Designing a minibinder against a Fusobacterium varium STAS-like protein

The target is a STAS-like domain-containing protein from Fusobacterium varium. Its sequence, which may be one domain of the full protein, is: MEIKINMKEFFKSEFLISSEKGEILFKRVNEEINKGNKIELDFSGVKSTITAFFFSAYAPLFRNYKKEEIKKVVKFKNLNIGSVQQIETVENISKKFYKGV

The starting design is a 79-residue minibinder: DSEYIVDYVKSTLKKLSPELEKYAKNGEGNIEEAIKIYNKKFDIYLKIYELVDEDDEEGVKKAYRYFLKLSEKLKKLLN

Structure prediction before any mutation:
């Protein structure tokens, strides 16, 4: 089953600029993955994100799941260029950051 | 002490998240610049973490000085 969440509606904000919001999103995404669901995160209408948001929301999945597995079950839609770069940064360093520091 | 620098930078960034949200609520016109500076500081934190892992003390000191320079820039913007 695929769950679709609009980020602007979920947070009631155009700004995803806190690690706290990131932690909230992680809990929901992790819950859906544990249920065996796929999840689509729609960023339509989101004006700004920060790397800390994705580091809190997305990076912790790499602790428990392979990258290939994550990409099959978590989809990002309608990202602006800044958000794409932030996600790529998180992906590139998540393995090092979660190696048991 | 490089590990102290990593902890300080990490703690500083965690405290900044709620300040950015407060700023976005009050000073919407400058929020994009503030986010840009915050993102640069976060990238430096991740770089410092890597440099400490590599035992590159001079790299850590250079990155930390740049982090502090960005801290001053952001402080002026948020005030």
């Amino acid at each position: 089953m695929e769950i679709k969440i609009n980020m602007k509606e979920f947070f009631k904000s155009e700004f995803l600029i806190s690690s706290e919001k990131g932690e909230i999103l992680f809990k929901r995404v992790n819950e859906e993955i544990n249920k065996g669901n796929k999840i689509e995160l729609d960023f339509s209408g989101v004006k700004s994100t920060i790397t800390a948001f994705f580091f809190s929301a997305y990076a912790p999945l790499f602790r428990n799941y392979k990258k290939e597995e994550i990409k099959k079950v978590v989809k990002f839609k309608n990202l602006n260029i800044g958000s794409v770069q932030q996600i790529e940064t998180v992906e590139n360093i998540s393995k090092k950051f979660y190696k048991g520091v | 002490d490089s590990e102290y620098i990593v902890d300080y930078v990490k703690s500083t960034l965690k405290k900044l998240s709620p300040e950015l949200e407060k700023y976005a609520k009050n000073g919407e016109g400058n929020i994009e610049e503030a986010i840009k500076i915050y993102n640069k500081k976060f990238d430096i934190y991740l770089k410092i973490y890597e440099l400490v892992d590599e035992d590159d003390e001079e790299g850590v000191k250079k990155a930390y000085r740049y982090f502090l320079k960005l801290s001053e820039k952001l402080k002026k913007l948020l005030n």

The site on the target combines loops and helices. The loops supply hydrophobic Phe15, Ile17 and Ile50, along with polar Ser18 and Ser48. The helices supply hydrophobic Ala52, Phe55, Ile93 and Phe97, polar Thr51 and Gln86, and positively charged Lys21 and Lys96.

Every structure and effect described here is a computed prediction, not a measurement. Each edit changes a binder residue in the working design, meaning the best design so far. At the outset this is the starting design, which cannot be placed on the target with confidence.

Under Glu3Gln, predicted affinity for the target holds steady. The edit removes a negative charge near the beginning of the binder's first helix. Neither version has a reliable position on the target, so there are no contacts to compare, and the starting design stays.

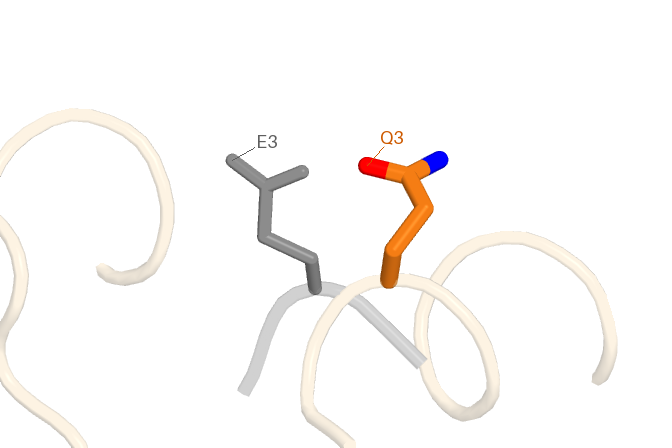
Glu3Gln is shown with the old side chain in gray and the new one in orange; target residues are blue in close-ups, but none is near enough to appear here. The close-ups each come from a single predicted structure, whose polar contacts are dashed; some don't hold up in repeat predictions, and the text doesn't count them.

With Asn39Leu + Glu50Asp in place, the binder is predicted to underperform the working design. Both edits lie in its second helix, where one trades a polar amide for a hydrophobic group and the other shortens an acidic side chain. The docking remains uncertain, and this design alone cannot tell us which edit does the harm. Both are dropped.

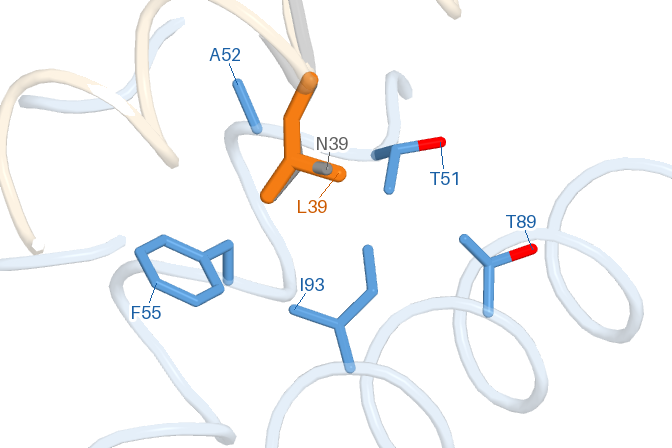
Asn39Leu is shown with target Thr51, Ala52, Phe55, Thr89 and Ile93, the old binder overlaid on the new pose.

Against the working design, Val6Leu likely ties on predicted binding. A slightly larger hydrophobic side chain in the first helix leaves the binder's placement as unclear as before, and the edit is not kept.

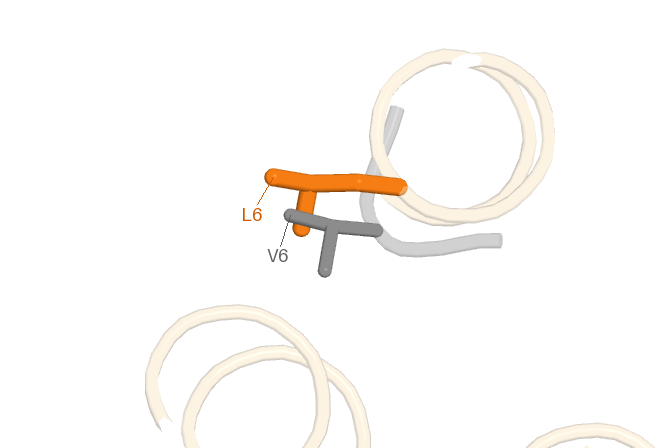
Val6Leu is shown, with no target residue near enough to draw.

The next design carries Asn39Leu alone, and the computed outcome for binding is a decline. Leucine here is therefore unfavorable even without Glu50Asp. The position may prefer a polar group, although there are no trustworthy contacts to support that reading. Asn39 stays in the binder.

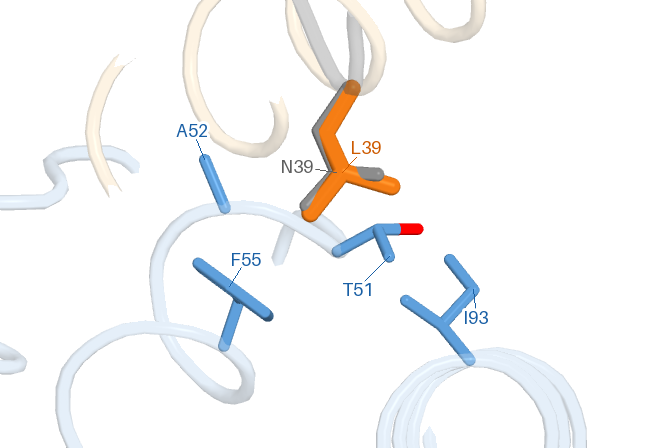
Asn39Leu is shown with target Thr51, Ala52, Phe55 and Ile93, the old binder overlaid on the new pose.

Following Glu32Gln, the binder is expected to bind about as tightly as the working design. Neutralizing this charge in the second helix does not settle how the two proteins meet, and the edit is set aside.

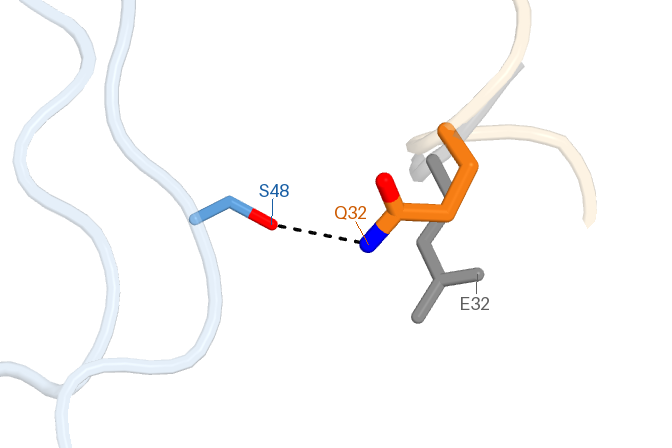
Glu32Gln is shown beside target Ser48.

Under Asn39Asp, predicted affinity goes up. The binder now takes a well-defined position, with Asp39 resting against target Ile50 and Thr51 and forming hydrogen bonds to the Thr51 backbone and to target Gln86. Aspartate is nearly the same shape as asparagine, but its charged carboxylate is a stronger hydrogen bond acceptor, while a leucine side chain cannot accept at all. That plausibly explains the order of the three residues. This becomes the working design.

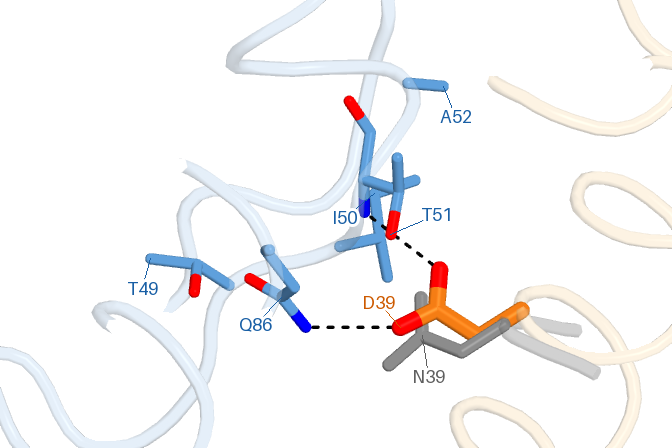
Asn39Asp is shown among target Thr49, Ile50, Thr51, Ala52 and Gln86.

With Ile5Leu + Ala24Val in place, the binder is predicted to outperform the working design by a wide margin. Both edits are in the first helix. Position 5 has no consistent contact with the target before or after. At position 24, alanine touches only target Phe15, whereas the branched valine also reaches Ile17.

The interface adjusts elsewhere too. Binder Ile35 leaves target Ile50 and picks up Phe15, binder Asp43 gains a hydrogen bond to target Thr51, and binder Glu54 gains a salt bridge to target Lys96, while binder Leu46 loses touch with target Ile93. Fuller coverage of the hydrophobic loop is an appealing explanation, but neither edit is tested alone, so the credit belongs to the pair. Both are carried forward.

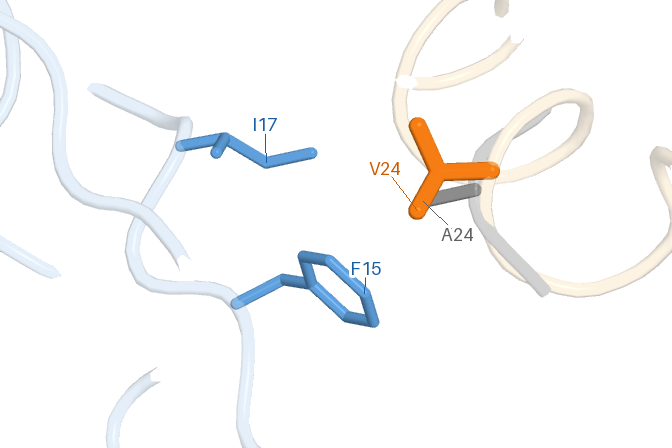
Ala24Val is shown with target Phe15 and Ile17.

Against the working design, Lys41Met likely ties on modelled binding. Neither side chain at this second-helix position engages the target steadily. Binder Leu46 regains its contact with target Ile93, but with no clear benefit, so Lys41 stays.

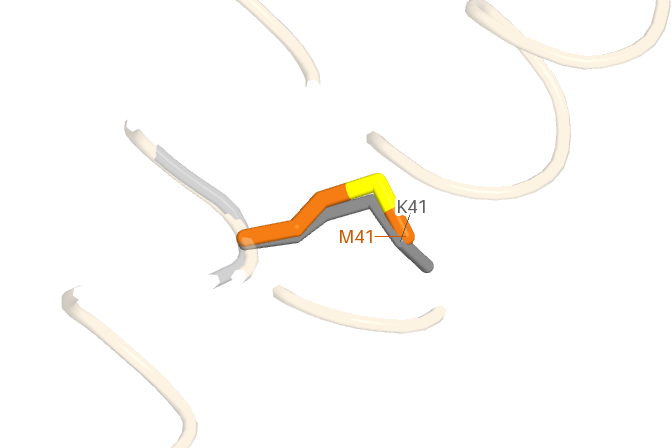
Lys41Met is shown, with no target residue in drawing range.

The binder next receives Glu50Met, and the predicted outcome is essentially no change in binding. Glu50, in the second helix, lies against target Ile93 and Lys96 and forms a salt bridge with that lysine. Methionine keeps both neighbors and adds target Phe97, but gives up the charge pairing. The extra hydrophobic contact may roughly repay the lost salt bridge. The working design keeps glutamate.

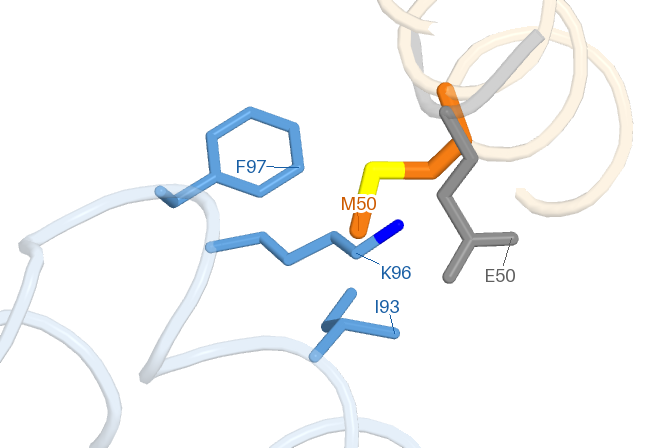
Glu50Met is shown with target Ile93, Lys96 and Phe97.

Following Glu21Asp, the binder is expected to bind less tightly. From the first helix, Glu21 lies across target Ile17 and Ser18, hydrogen bonds to Ser18 and forms a salt bridge with target Lys21. Aspartate only grazes Ile17 and Ser18 and makes neither polar interaction. It carries the same charge on a side chain one carbon shorter, so the likely problem is reach. The edit is dropped.

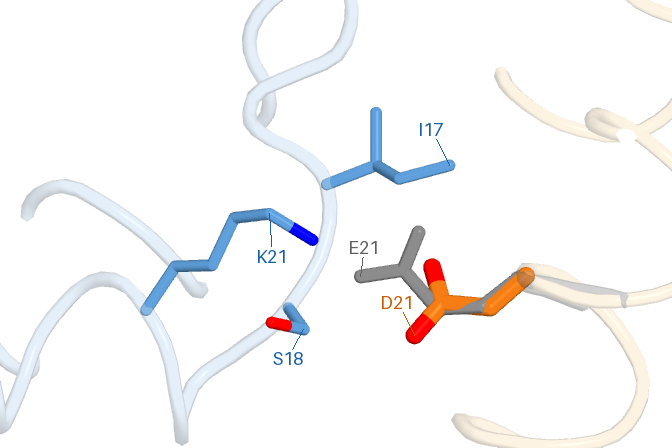
Glu21Asp is shown with target Ile17, Ser18 and Lys21.

Under Ser2Val + Leu13Ala, computed affinity goes down sharply. Neither of these first-helix positions holds a steady contact with the target in either version. Elsewhere, binder Ser17 comes to rest on target Ser18, and the salt bridge from binder Glu54 to target Lys96 disappears. These shifts do not readily explain so large a loss, and the two edits cannot be separated here. Neither is kept.

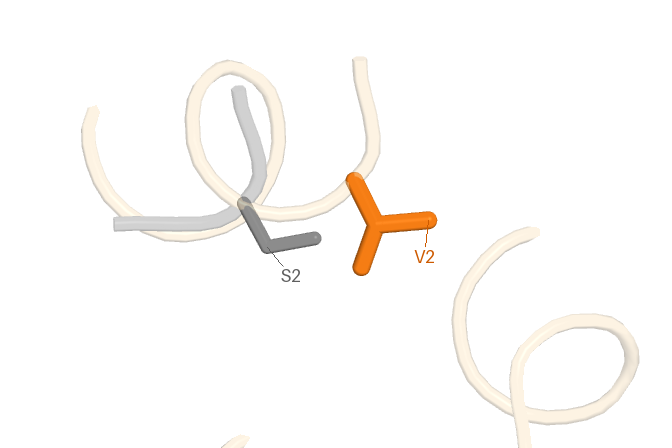
Ser2Val is shown, with no target residue close enough to include.

With Asp39Lys in place, the binder is predicted to fall far short of the working design. Asp39 had been nestled against target Ile50 and Thr51, hydrogen bonding to both the backbone and the side chain of Thr51. With lysine, the binder can no longer be placed reliably. Lysine is long and positive, and its amino group donates hydrogen bonds, so the result fits the idea that this spot needs a compact acceptor. Asp39 stays.

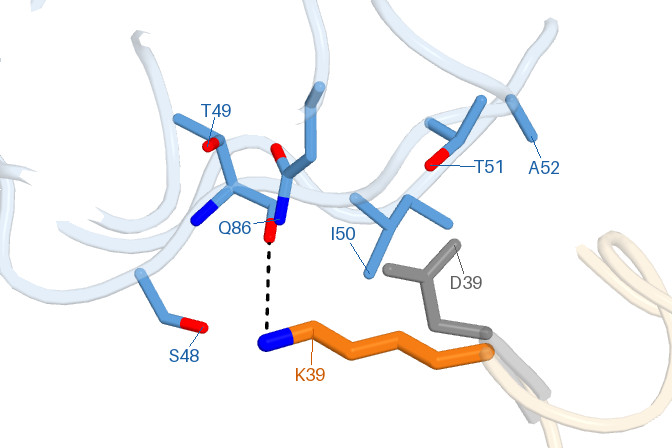
Asp39Lys is shown among target Ser48, Thr49, Ile50, Thr51, Ala52 and Gln86.

Against the working design, Val6Leu + Leu51Ser likely ties on predicted binding. The edits fall in the first and second helices respectively, and neither position has a lasting contact with the target before or after. The pair is tolerated but not adopted.

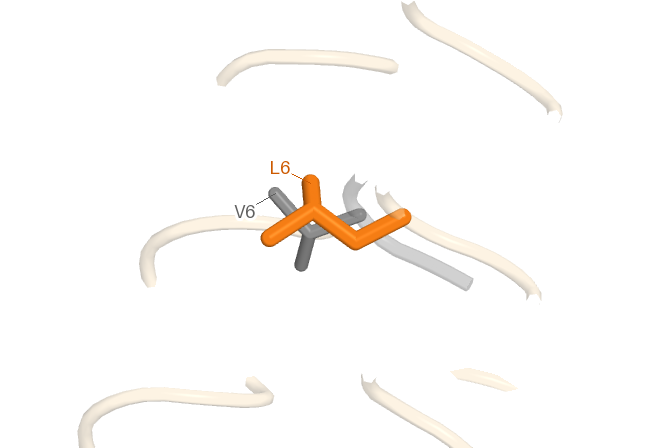
Val6Leu is shown, with no target residue near enough to appear.

The binder is then given Asp43Lys, and the computed outcome for binding is an improvement. In the second helix, Asp43 had formed a hydrogen bond to target Thr51, and lysine instead leans against that residue. Binder Glu50 also stops packing against target Lys96, though their salt bridge remains.

The contacts alone do not make the gain obvious. The lysine's hydrocarbon stem may suit the threonine, or it may help to remove a negative charge one helical turn from binder Asp39. Notice that the same substitution has opposite predicted effects at positions 39 and 43, although both start out contacting target Thr51. Lys43 joins the working design.

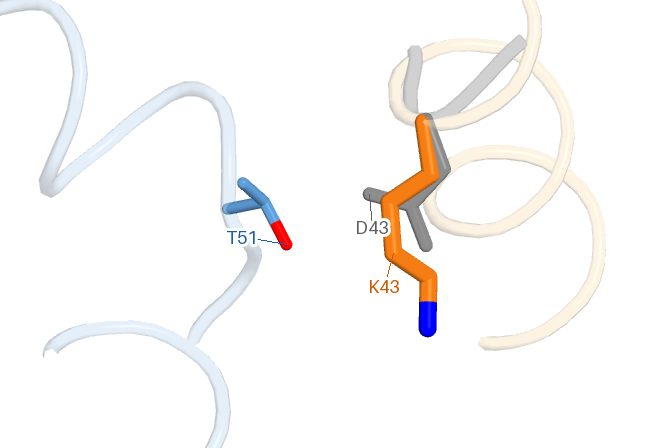
Asp43Lys is shown beside target Thr51.

Following Leu13Ala + Val52Ala, the binder is expected to bind much less tightly. Leu13 had no regular target contact, and alanine there merely brushes target Ser19 and Ala52. The binder's own position 52, in the second helix, has no steady partner on the target either way, and binder Glu50 resumes packing against target Lys96. The interface offers little explanation. Both edits shrink hydrophobic side chains, which could loosen the binder's interior, and both are discarded.

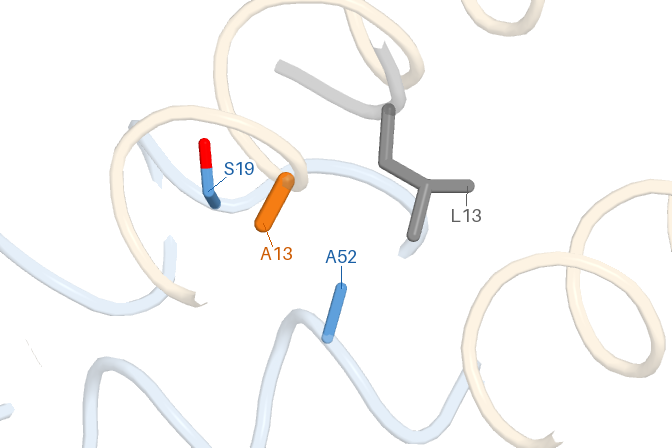
Leu13Ala is shown with target Ser19 and Ala52, the old binder overlaid on the new pose.

Under Val24Asp + Ile35Trp, predicted affinity drops steeply. Val24 had covered target Phe15 and Ile17, whereas aspartate hardly reaches Ile17. In the second helix, Ile35 had met target Phe15, Ile17 and Ser48, whereas tryptophan meets Ile17 and Ile50. Binder Leu20 and Glu21 also come off target Ile17, binder Ile31 comes off target Phe15, and binder Glu21 ends up near the like charge of target Glu20.

New packing from binder Asp39 to target Thr51 and from binder Tyr45 to target Phe97 does not compensate. Bringing a charge and a bulky ring to a hydrophobic patch probably spoils its fit, though the share due to each edit is unknown. The working design is unchanged.

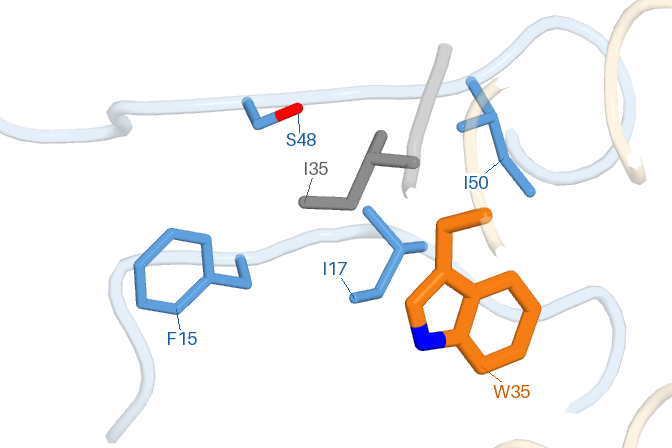
Ile35Trp is shown with target Phe15, Ile17, Ser48 and Ile50.

With Leu13Ala alone in place, the binder is predicted to underperform the working design severely. Alanine again just skims target Ser19 and Ala52, where leucine had no steady contact, and binder Lys14 even gains a salt bridge to target Glu23. This edit is enough by itself to cause a large loss, making it the likely culprit in both earlier pairs that contain it. Since the contacts do not account for the effect, a reasonable inference is that Leu13 supports the binder's fold or the spacing of its helices. Leucine is retained.

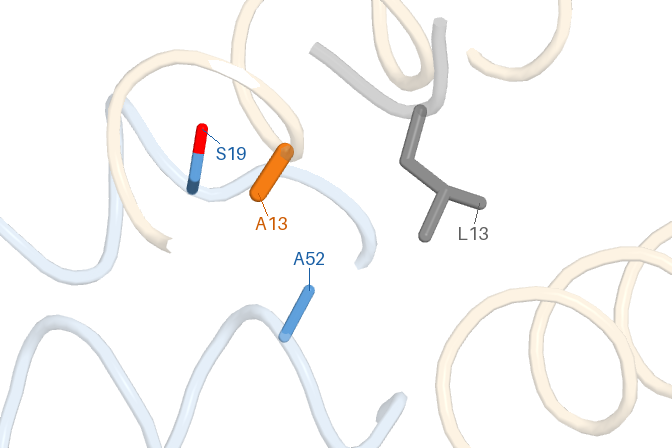
Leu13Ala is shown near target Ser19 and Ala52, with the old binder superimposed on the new pose.

Against the working design, Val6Leu likely ties on computed binding, as it did in the starting design. Neither valine nor leucine contacts the target consistently, and renewed packing of binder Glu50 against target Lys96 makes no evident difference. The edit is left out.

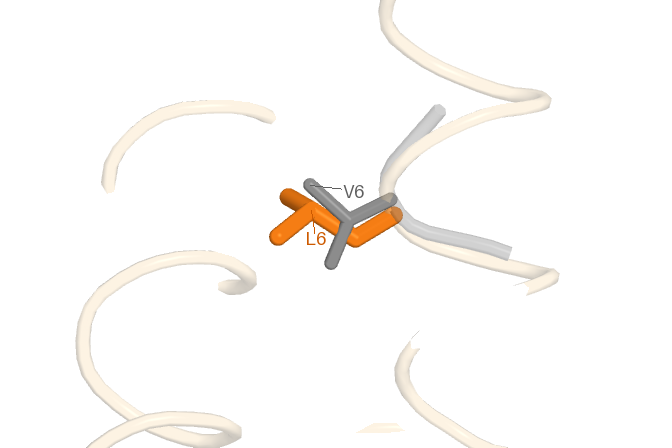
Val6Leu is shown, with no target residue within drawing distance.

The binder receives Val6Leu + Val9Thr, and the predicted outcome is no appreciable change in binding. Threonine keeps valine's branched shape while introducing a hydroxyl group. Neither first-helix position has a steady target contact before or after, and binder Glu50 again settles against target Lys96. The pair is not carried forward.

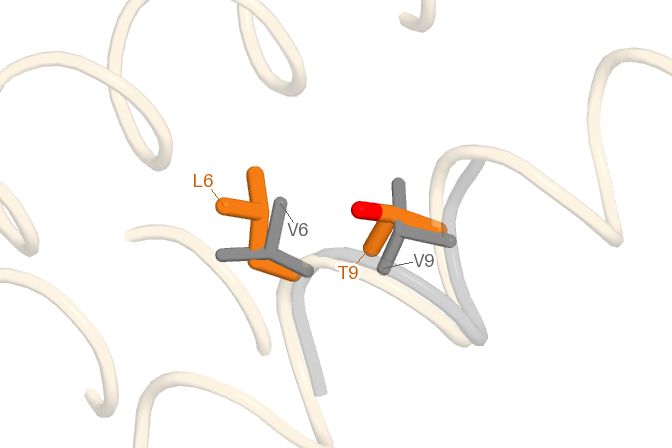
Val6Leu + Val9Thr is shown, with no target residue near enough to draw.

The best design overall carries Ile5Leu + Ala24Val + Asn39Asp + Asp43Lys. It has a confidently modelled interface and is predicted to bind far better than the starting design. Its sequence is: DSEYLVDYVKSTLKKLSPELEKYVKNGEGNIEEAIKIYDKKFKIYLKIYELVDEDDEEGVKKAYRYFLKLSEKLKKLLN

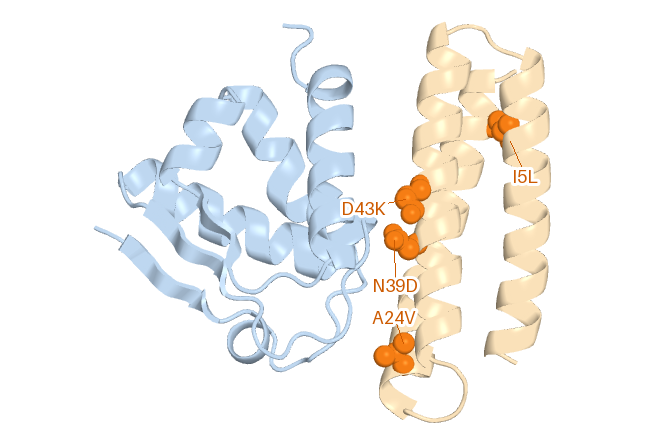
The whole final complex is shown with the target in pale blue, the binder in pale orange and the side chains that differ from the start as orange spheres.

For this target, the predictions favor a short, negatively charged hydrogen bond acceptor at binder position 39, facing target Thr51 and Gln86. Aspartate does better there than asparagine, while leucine and lysine are to be avoided. One turn away, at position 43, lysine is preferred to aspartate.

They also favor moderately sized hydrophobic side chains over target Phe15 and Ile17, supplied by binder Leu20, Val24, Ile31 and Ile35. Combining a charge at 24 with extra bulk at 35 is strongly disfavored. Beside this patch, binder position 21 appears to need the full length of glutamate to reach target Ser18 and Lys21.

The rest of the modelled interface is largely aromatic and aliphatic. Binder Tyr38 meets target Ile50, binder Phe42 meets target Thr51, Ala52 and Phe55, binder Leu46 meets target Phe55 and Ile93, and binder Tyr49 meets target Phe97, although no edit tests these positions. Binder position 50, opposite target Lys96, accepts glutamate or methionine about equally. Several edits away from the interface make little difference, but the predictions strongly favor leucine over alanine at binder position 13, so a side chain with no steady target contact is not necessarily safe to trim.